The surface that the binder covered on its target, the PTS glucose transporter subunit IIA of Cutibacterium granulosum, was made of strands, loops and short helical stretches, with nonpolar side chains lying among histidines and acidic groups. The binder, 81 residues long, laid two helices against it. All structures and effects described here were computed, and real binding may differ.

Target: ATPADVPMGHGGPEPTSSDADQALIQITSPVAGRALPIEEVPDPVFSTGVVGQGIAIDPTSTTVVAPATGTVLTAPDSGHALGLKLDNGVELLIHIGIDTVELDGKGFDVHVKAGEAFRAGQPLVTFDPQIIKEAGYSNITPVLVTNGFAFTTVEGHPADTVTTESQVITVTR

Starting binder: EEEREDERIEEEELFIFFMNIAEPLYEQLEELMEEAERADDEDDEEIIKRILTRLKRLADIVEIIFEMFKFRLREFRKEER

The predicted pose of the binder on its target:
């Protein structure tokens, strides 16, 4: 059999990233808690969706973990936010609490830095919800897709209880 | 040749991403500035405090978004030199 004529015409391609793999992307929650629509976040910068669509978590756990394998785009020393680029193509902002930039790192332990690769489930930031509450701030944590314009839909999935294994955002290419 | 075309497409996508986020945030800033001007005319300290809180929240998010793309923005500026 001639190599060029026989293998190219039938089963030669073995796609490793098919349209089906990229058509539907599931994002797990980075923290356990109650999943709320972003419209319920007490801050119009988040609740209007101008930053992106997604979900908000009212946390019951204290460590934010990576929802998928990826790379850190930003992890400020203040620990109140994370910008992630996931290997599935989604770019994600996780903003721990509201107004928590004002804490200047108090109550936050950052485990990663910009440019660092991470694996699904890897701890990224540990935070103290009591310190946030005692400062008068909300613990509600927006989880937003910041490159939603690159996709067809971004849909959050509210639920009374989620874990770090619960799917909370579906992204459709 | 193909690698240069890919880099130009990536840079265009980064610029478009920044503009899709920066433009709506700028509009929110303009709204806040108009509200602040009305509040200053009325000398209402409580309204001014709320506006300042909203400005701080907006600035926080703008900085985070900029940092998310700074490595690509830095690479873009290096290529322009």
């Amino acid at each position: 059999a001639t190599p060029a004529d026989v293998p190219m015409g039938h089963g030669g391609p073995e796609p490793t990233s098919s349209d089906a793999d990229q058509a539907l992307i599931q994002i797990t929650s980075p923290v356990a808690g109650r999943a709320l629509p972003i419209e319920e976040v007490p801050d119009p910068v988040f609740s209007t969706g101008v930053v992106g669509q997604g979900i908000a978590i009212d946390p019951t756990s204290t460590t934010v973990v990576a929802p998928a394998t990826g790379t850190v785009l930003t992890a400020p020393d203040s620990g109140h936010a994370l910008g992630l680029k996931l290997d599935n193509g989604v770019e994600l902002l996780i903003h721990i609490g509201i107004d928590t930039v004002e804490l200047d790192g108090k109550g936050f332990d950052v485990h990663v830095k910009a440019g660092e690769a991470f694996r699904a489930g890897q701890p990224l930031v540990t935070f103290d919800p009591q310190i946030i509450k005692e400062a008068g701030y909300s613990n509600i944590t927006p989880v937003l897709v910041t490159n939603g314009f690159a996709f067809t839909t971004v849909e959050g999935h509210p639920a009374d209880t989620v874990t770090t294994e619960s799917q909370v955002i579906t992204v459709t290419r | 040749e193909e690698e240069r075309e890919d880099e130009r497409i990536e840079e265009e996508e980064l610029f478009i991403f920044f503009m899709n986020i920066a433009e709506p945030l700028y509009e929110q800033l303009e709204e806040l500035m108009e509200e602040a001007e009305r509040a200053d005319d009325e000398d209402d300290e409580e309204i001014i405090k709320r506006i300042l809180t909203r400005l701080k929240r907006l600035a926080d998010i703008v900085e985070i978004i900029f940092e998310m793309f700074k490595f690509r923005l830095r690479e873009f500026r290096k290529e322009e030199r």

Each design was compared with the template, the best sequence up to that point. Changed residues always belong to the binder, and the partners they touched belong to the target.

## Design 1: positions 25 and 60

Valine was put in place of Leu25, which rested on the target's Val50, and isoleucine in place of Asp60, which hydrogen-bonded to His80 and His95. The pair was predicted to be highly unfavorable for binding. No reliable bound arrangement emerged. Isoleucine cannot accept hydrogen bonds from histidines, a plausible cause, although the shorter side chain at 25 may have contributed.

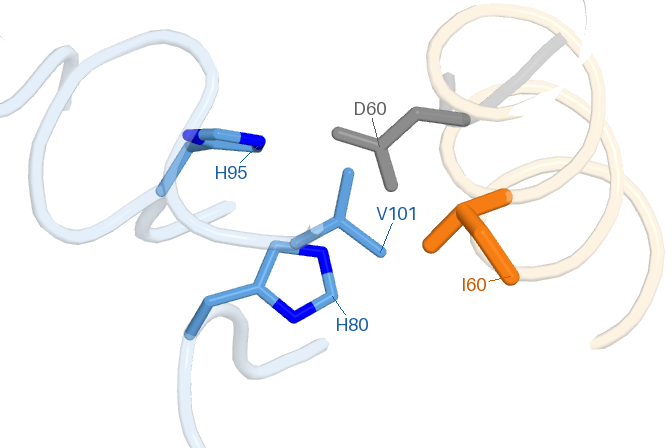
Isoleucine (new, orange) in place of Asp60 (old, gray), with the target's His80, His95 and Val101 (blue). Throughout, dashed lines are the polar contacts of just the one model drawn; a bond that most other predictions lack is treated as absent in the text.

## Design 2: positions 17 and 57

Asparagine went in place of Phe17, which had no lasting contact, and glutamine in place of Arg57, which formed salt bridges with the target's Asp43 and Asp99. The model marked the pair as affinity-enhancing, and it became the template. Gln57 hydrogen-bonded to Asp43 and the backbone of Asp99 and lay against Ile98, while Asn17 brushed Thr146, Asn147 and Phe149. The binder's Lys56 gained a salt bridge to Glu102. A compact amide may have fitted this acidic site better than arginine, but neither change was tested alone.

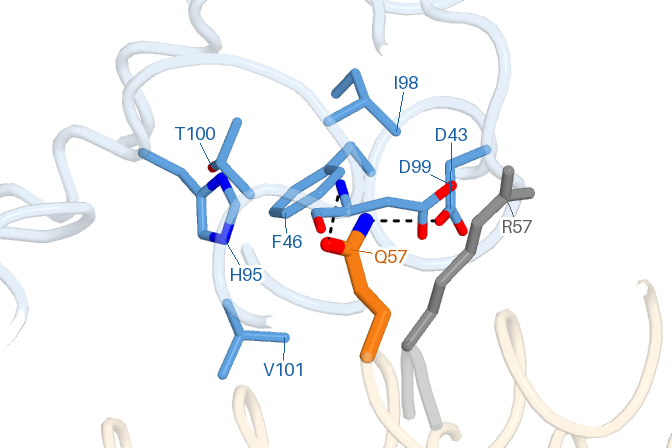
Glutamine in place of Arg57, near the target's Asp43, Ile98 and Asp99.

## Design 3: position 28

Valine was tried in place of Gln28, which hydrogen-bonded to the target's Thr48 and the backbone of Pro44. Following this change, predicted binding was reduced. Val28 made no lasting contact. Its short, β-branched side chain, which helices accommodate poorly, may have mattered more than the lost hydrogen bonds themselves.

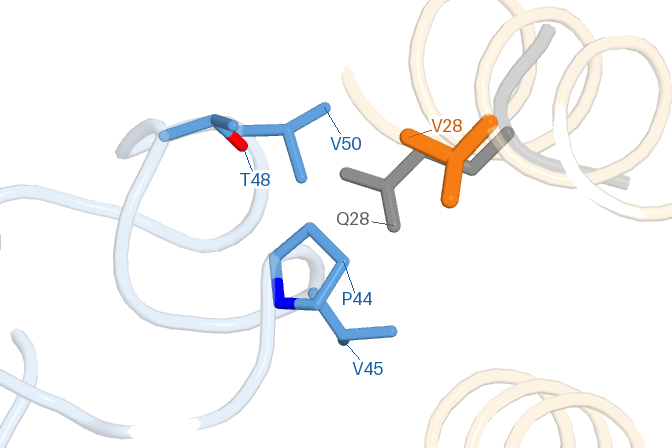
Valine in place of Gln28, near the target's Pro44 and Thr48.

## Design 4: positions 13, 21, 58 and 67

This design had phenylalanine in place of Glu13, valine in place of Ile21, phenylalanine in place of Leu58 and asparagine in place of Glu67. Ile21 had touched the target's Thr146 and Leu58 its Val45; Glu67 had grazed Leu73 and Thr74, and Glu13 had no regular partner. The variant showed poorer predicted binding. Phe13 reached Phe149, Val21 shifted to Val51 and Asn67 grazed Thr74, but Phe58 lost hold of the target. Disturbed aliphatic packing may have outweighed the new aromatic contact.

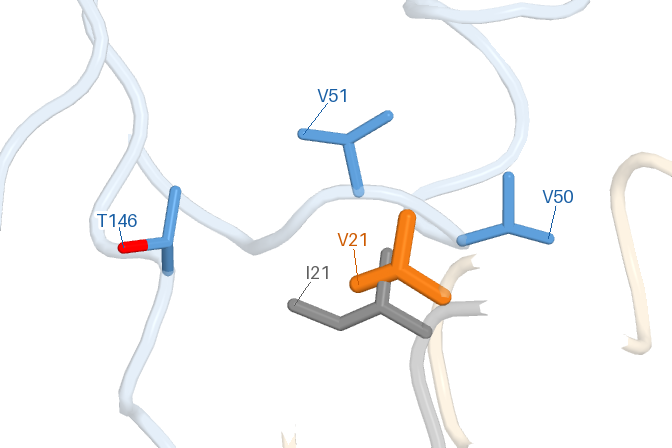
Valine in place of Ile21, near the target's Val50, Val51 and Thr146.

## Design 5: positions 28, 54, 56 and 72

Leucine was put in place of Gln28, glutamate in place of Arg54, asparagine in place of Lys56 and tryptophan in place of Arg72. Gln28 had bonded to the target's Pro44 and Thr48, Arg54 had leaned on Pro44, and Lys56 and Arg72 had formed salt bridges with Glu102 and Glu91, respectively. The modelled interface was plausibly as stable as before, and the template stayed. Asn56 hydrogen-bonded to Glu102, yet Leu28 and Trp72 had no lasting partners, and Glu54 brought its negative charge near Asp43 and Asp99. The contacts did not explain this tolerance.

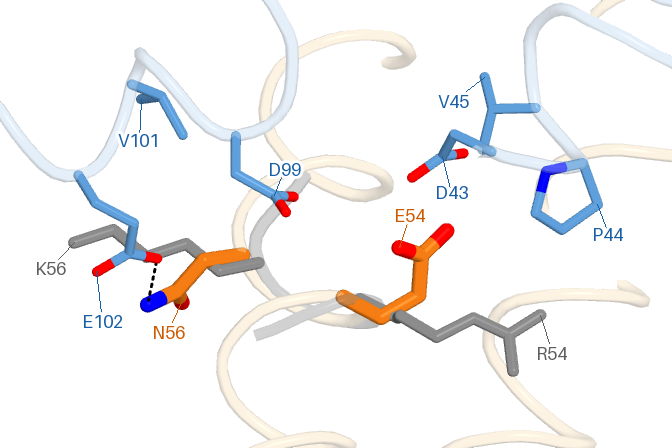
Glutamate in place of Arg54 and asparagine in place of Lys56, near the target's Asp43, Asp99 and Glu102.

## Design 6: position 56

Leucine went in place of Lys56, which lay on the target's Val101 and paired with Glu102. The change was predicted to be neutral for binding and was not retained. Leu56 still rested against Glu102, so the salt bridge seemed dispensable, as exposed ion pairs often are.

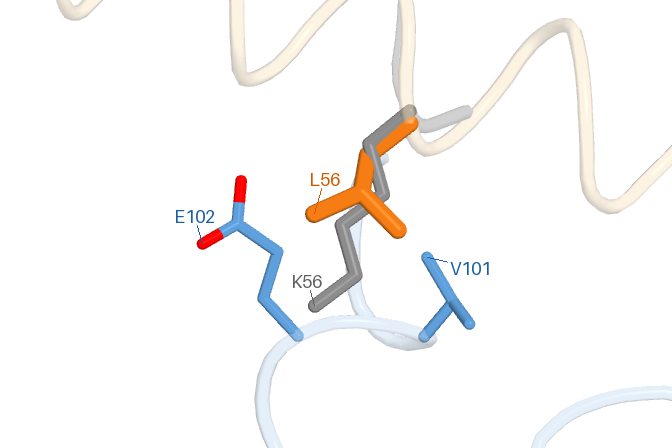
Leucine in place of Lys56, near the target's Val101 and Glu102.

## Design 7: positions 17, 54, 57 and 61

The changes were glutamine in place of Asn17, alanine in place of Arg54, glutamate in place of Gln57 and phenylalanine in place of Ile61. Asn17 had brushed the target around Thr146, Arg54 had touched Pro44, Gln57 had bonded to Asp43 and Asp99, and Ile61 had nestled against Val45, Phe46 and His95. The prediction classed the set as strongly affinity-reducing. The binder found no dependable placement. Repulsion between Glu57 and the two aspartates, or crowding by Phe61, were likely but unseparated causes.

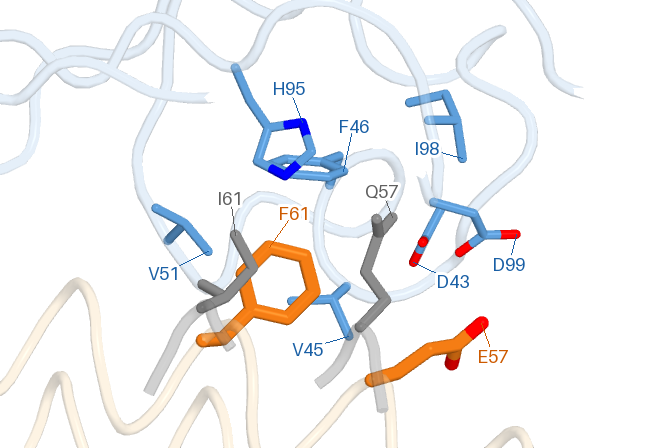
Glutamate in place of Gln57 and phenylalanine in place of Ile61, near the target's Asp43, Phe46, His95 and Asp99.

## Design 8: positions 17 and 57

Lysine was tried in place of the lightly engaged Asn17, and tyrosine in place of Gln57, the hydrogen-bond partner of the target's Asp43 and Asp99. Computed binding fell following these changes. Lys17 lay on Phe149, and Tyr57 spread over Asp43, Val45, Phe46 and Asp99 without hydrogen bonds. The binder's Leu58 lost Val45 and its Ile61 lost His95, suggesting that the ring displaced its neighbors.

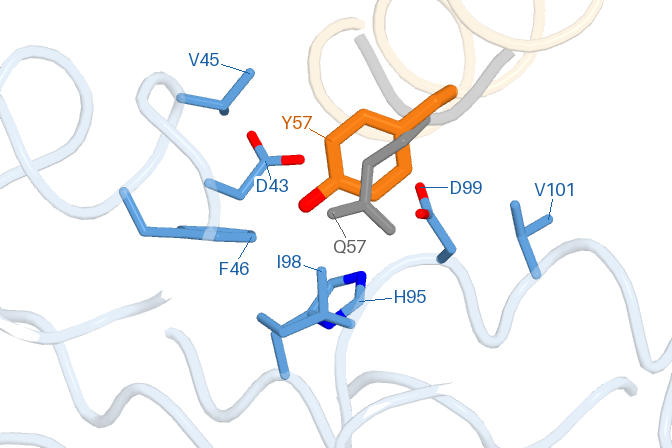
Tyrosine in place of Gln57, near the target's Asp43, Val45, Phe46 and Asp99.

## Design 9: positions 13, 25, 60 and 71

Aspartate went in place of Glu13, tyrosine in place of Leu25, asparagine in place of Asp60 and methionine in place of Phe71. Glu13 had been free, Leu25 had touched the target's Val50, Asp60 had bonded to His80, and Phe71 had covered Leu73, Ala114 and Gly115. This variant was expected to bind less well. Asp13 stayed free, Tyr25 moved to Val45, Asn60 kept the His80 bond, and Met71 retained only Leu73. The binder's Ile21 also left Thr146, so thinner packing or the lost charge at 60 could have been responsible.

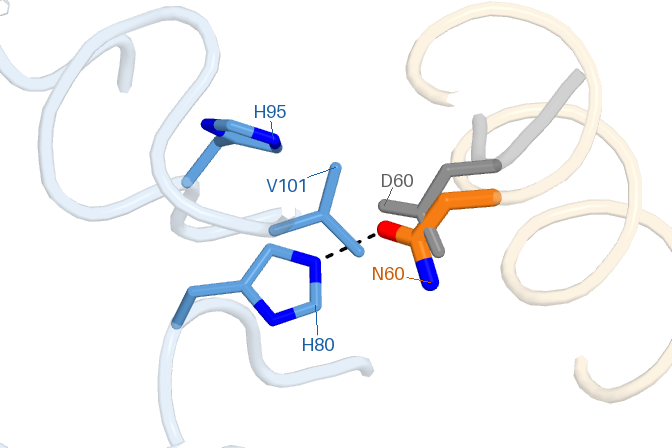
Asparagine in place of Asp60, near the target's His80, His95 and Val101.

## Design 10: positions 24 and 57

Tyrosine was put in place of Pro24, which sat on the target's Val50, and arginine in place of Gln57, which bonded to Asp43 and Asp99. The resulting interface was plausibly less stable in the model. Arg57 recovered its salt bridges and Tyr24 touched Val45 and Val50, but the binder's Ile21, Leu25 and Leu58 lost their packing. Either larger side chain may have pushed the helices out of position.

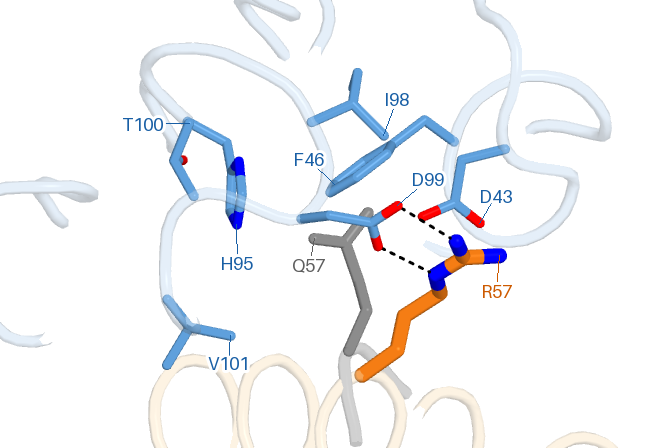
Arginine in place of Gln57, near the target's Asp43, Ile98 and Asp99.

## Design 11: position 43

Glycine went in place of the binder's own Asp43, a loop residue without lasting target contact. The change was computed to be favorable for binding and joined the template. Gly43 also stayed clear of the target; elsewhere, the binder's Arg72 gained contact with Lys85 and its Met68 left Thr74. These shifts offered no clear explanation, though glycine may have eased the turn between the helices.

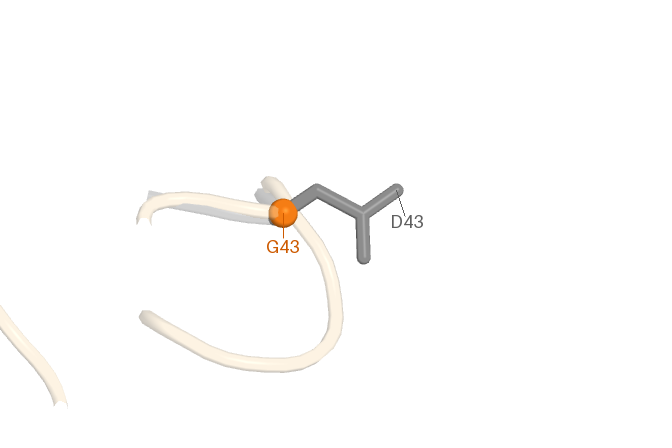
Glycine in place of the binder's Asp43, with no target residue close enough to be drawn.

## Design 12: positions 56 and 75

Alanine was tried in place of Lys56, which touched the target's Val101 and Glu102, and arginine in place of the unengaged Glu75. The pair was annotated as affinity-reducing in the prediction. Ala56 hardly reached its partners, while Arg75 brought a positive charge near the target's Lys85. Since leucine had been tolerated at 56, lost bulk or the new repulsion seemed likelier causes than the missing salt bridge.

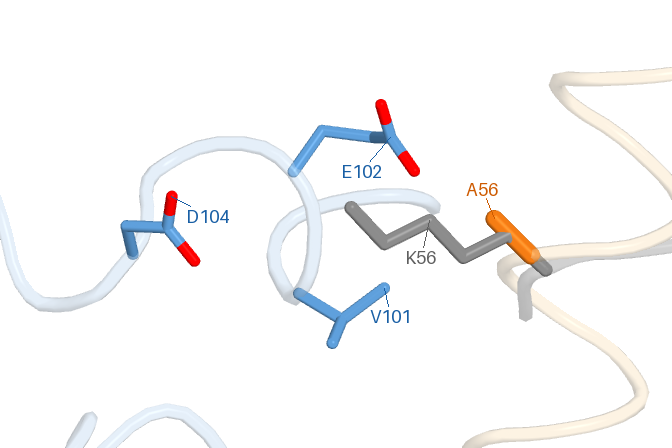
Alanine in place of Lys56, near the target's Val101, Glu102 and Asp104.

## Design 13: position 67

Tyrosine was put in place of Glu67, which rested on the target's Thr74. Following the change, modelled binding was weaker. Tyr67 only skimmed Thr74, so the rigid ring apparently fitted this spot less well than the flexible glutamate.

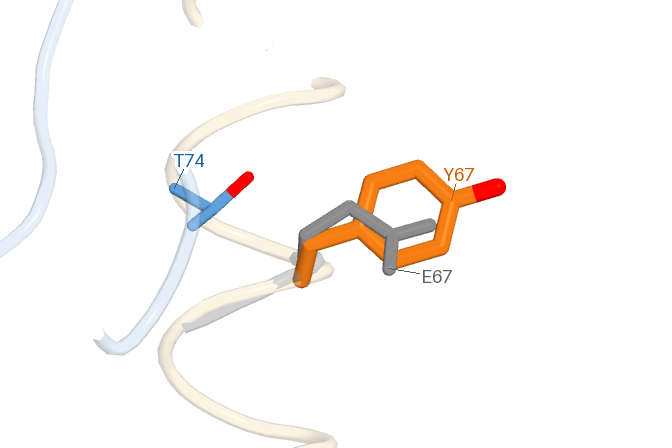
Tyrosine in place of Glu67, beside the target's Thr74.

## Design 14: positions 68 and 75

Leucine went in place of Met68, which lay across the target's Leu73, Gly83 and Thr146, and glutamine in place of Glu75, which had no regular partner. The variant showed much poorer predicted binding. Leu68 kept Leu73 and Gly83 but exchanged Thr146 for Thr74, and Gln75 remained free. The binder's Asn17 lost a hydrogen bond to the Thr146 backbone, and its Arg72 left Leu73 and Lys85. Branched leucine probably could not follow the surface as methionine had, although both designs that removed Glu75 lost ground.

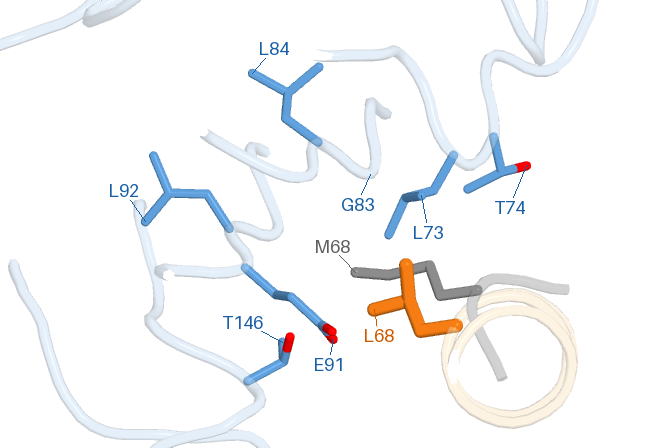
Leucine in place of Met68, near the target's Leu73, Thr74, Gly83 and Thr146.

## Design 15: positions 6, 13, 54 and 72

This design had arginine in place of Asp6, leucine in place of Glu13, lysine in place of Arg54 and isoleucine in place of Arg72. Asp6 had been free, Glu13 had grazed the target's Phe149, Arg54 had touched Pro44, and Arg72 had contacted Leu73 and Lys85 and paired with Glu91. The predicted interface was plausibly more stable, and all four changes entered the template. Lys54 formed salt bridges with Asp43 and Asp99, and Ile72 lay on Leu73 and Glu91. Arg6 stayed free, and Leu13 still only grazed Phe149. The new ion pairs may have helped, as may removing a positive charge beside Lys85, but no change could be credited alone.

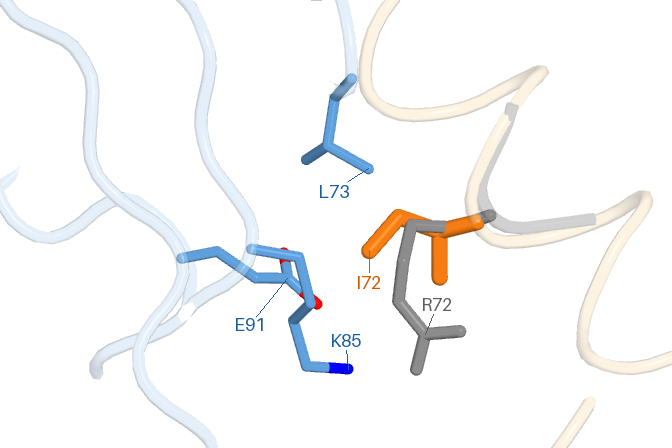
Isoleucine in place of Arg72, near the target's Leu73, Lys85 and Glu91.

## Design 16: position 65

Tyrosine was tried in place of Ile65, which lightly touched the target's Val51, Leu93 and Thr146. The change was expected to be unfavorable for binding. Tyr65 grazed only Thr146, and the binder's Ile21 lost contact with that residue, hinting that the ring was too large for the space.

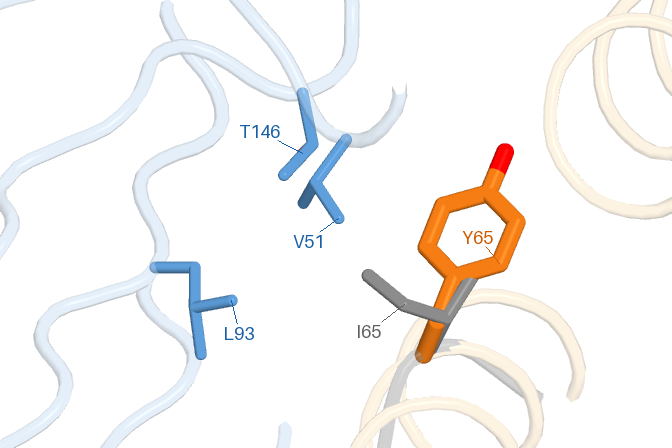
Tyrosine in place of Ile65, near the target's Val51, Leu93 and Thr146.

## Design 17: position 28

Histidine went in place of Gln28, which hydrogen-bonded to the backbone of the target's Pro44. The model rated it affinity-neutral, and glutamine stayed. His28 merely brushed Pro44 and Val45. As with leucine earlier, the hydrogen bond appeared optional.

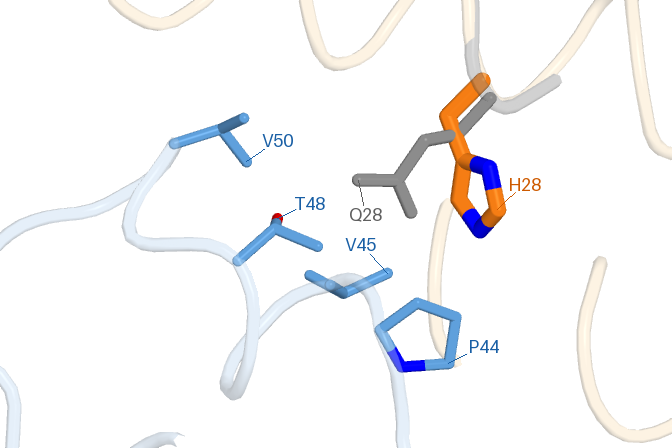
Histidine in place of Gln28, near the target's Pro44 and Val45.

## Design 18: position 49

Arginine was put in place of Lys49, which had no lasting target contact. Predicted binding was essentially unaltered, and the template stayed. Arg49 likewise found no partner, consistent with a conservative exchange outside the interface.

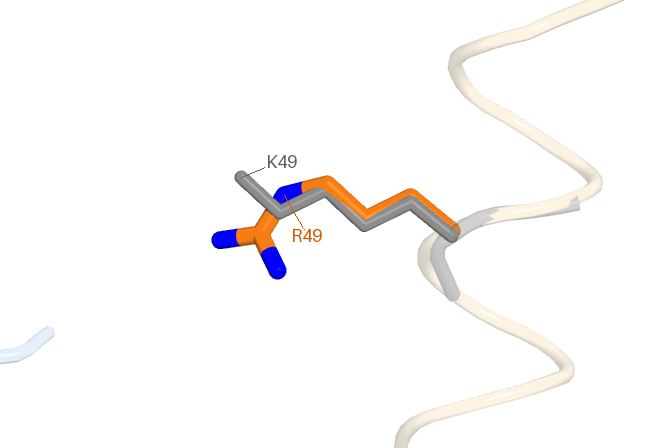
Arginine in place of Lys49, with no target residue close enough to be drawn.

## The final design and its interface

Design 15 was the best overall, with a confidently modelled interface and far better predicted binding than the start. It carried Arg6, Leu13, Asn17, Gly43, Lys54, Gln57 and Ile72.

Final binder: EEERERERIEEELLFINFMNIAEPLYEQLEELMEEAERADDEGDEEIIKRILTKLKQLADIVEIIFEMFKFILREFRKEER

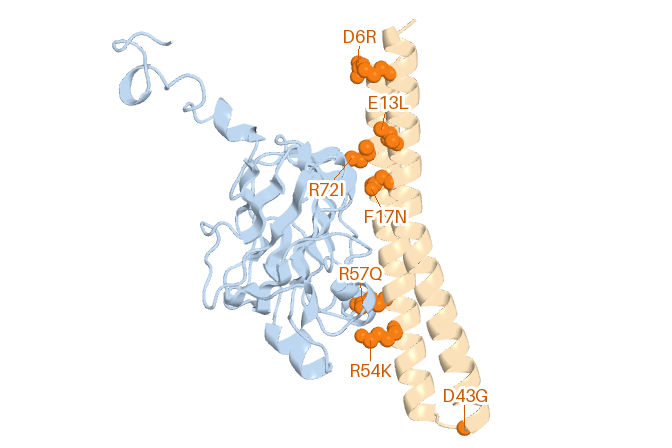
The final complex, with the target pale blue, the binder pale orange and side chains that differ from the start as orange spheres.

The predictions favored a second helix that matched the target's chemistry along its length. At the acidic end, the binder's Lys54 paired with Asp43 and Asp99, while neutral Gln57 hydrogen-bonded to both and Asp60 accepted a bond from His80. Aliphatic Leu58 and Ile61 covered the Val45 and Phe46 patch, with Ile65 nearby. Flexible Met68 lay over Gly83, Phe71 and Ile72 over Leu73, and Glu67 on Thr74. On the first helix, Asn17 bonded to the target's Thr146 backbone, and Ile21, Pro24 and Leu25 supplied compact nonpolar contacts to Thr146, Val50 and Val51. Positions 28 and 56 tolerated several medium-sized side chains, and glycine was preferred at 43 in the binder's loop.

The predictions argued against valine at 28 and tyrosine at 65 or 67, each tested alone. With less certainty, because the changes came in groups, they disfavored new aromatic rings at 24, 25, 57, 58 and 61, either charge at 57, a nonpolar residue at 60, leucine at 68 and a positive charge facing the target's Lys85.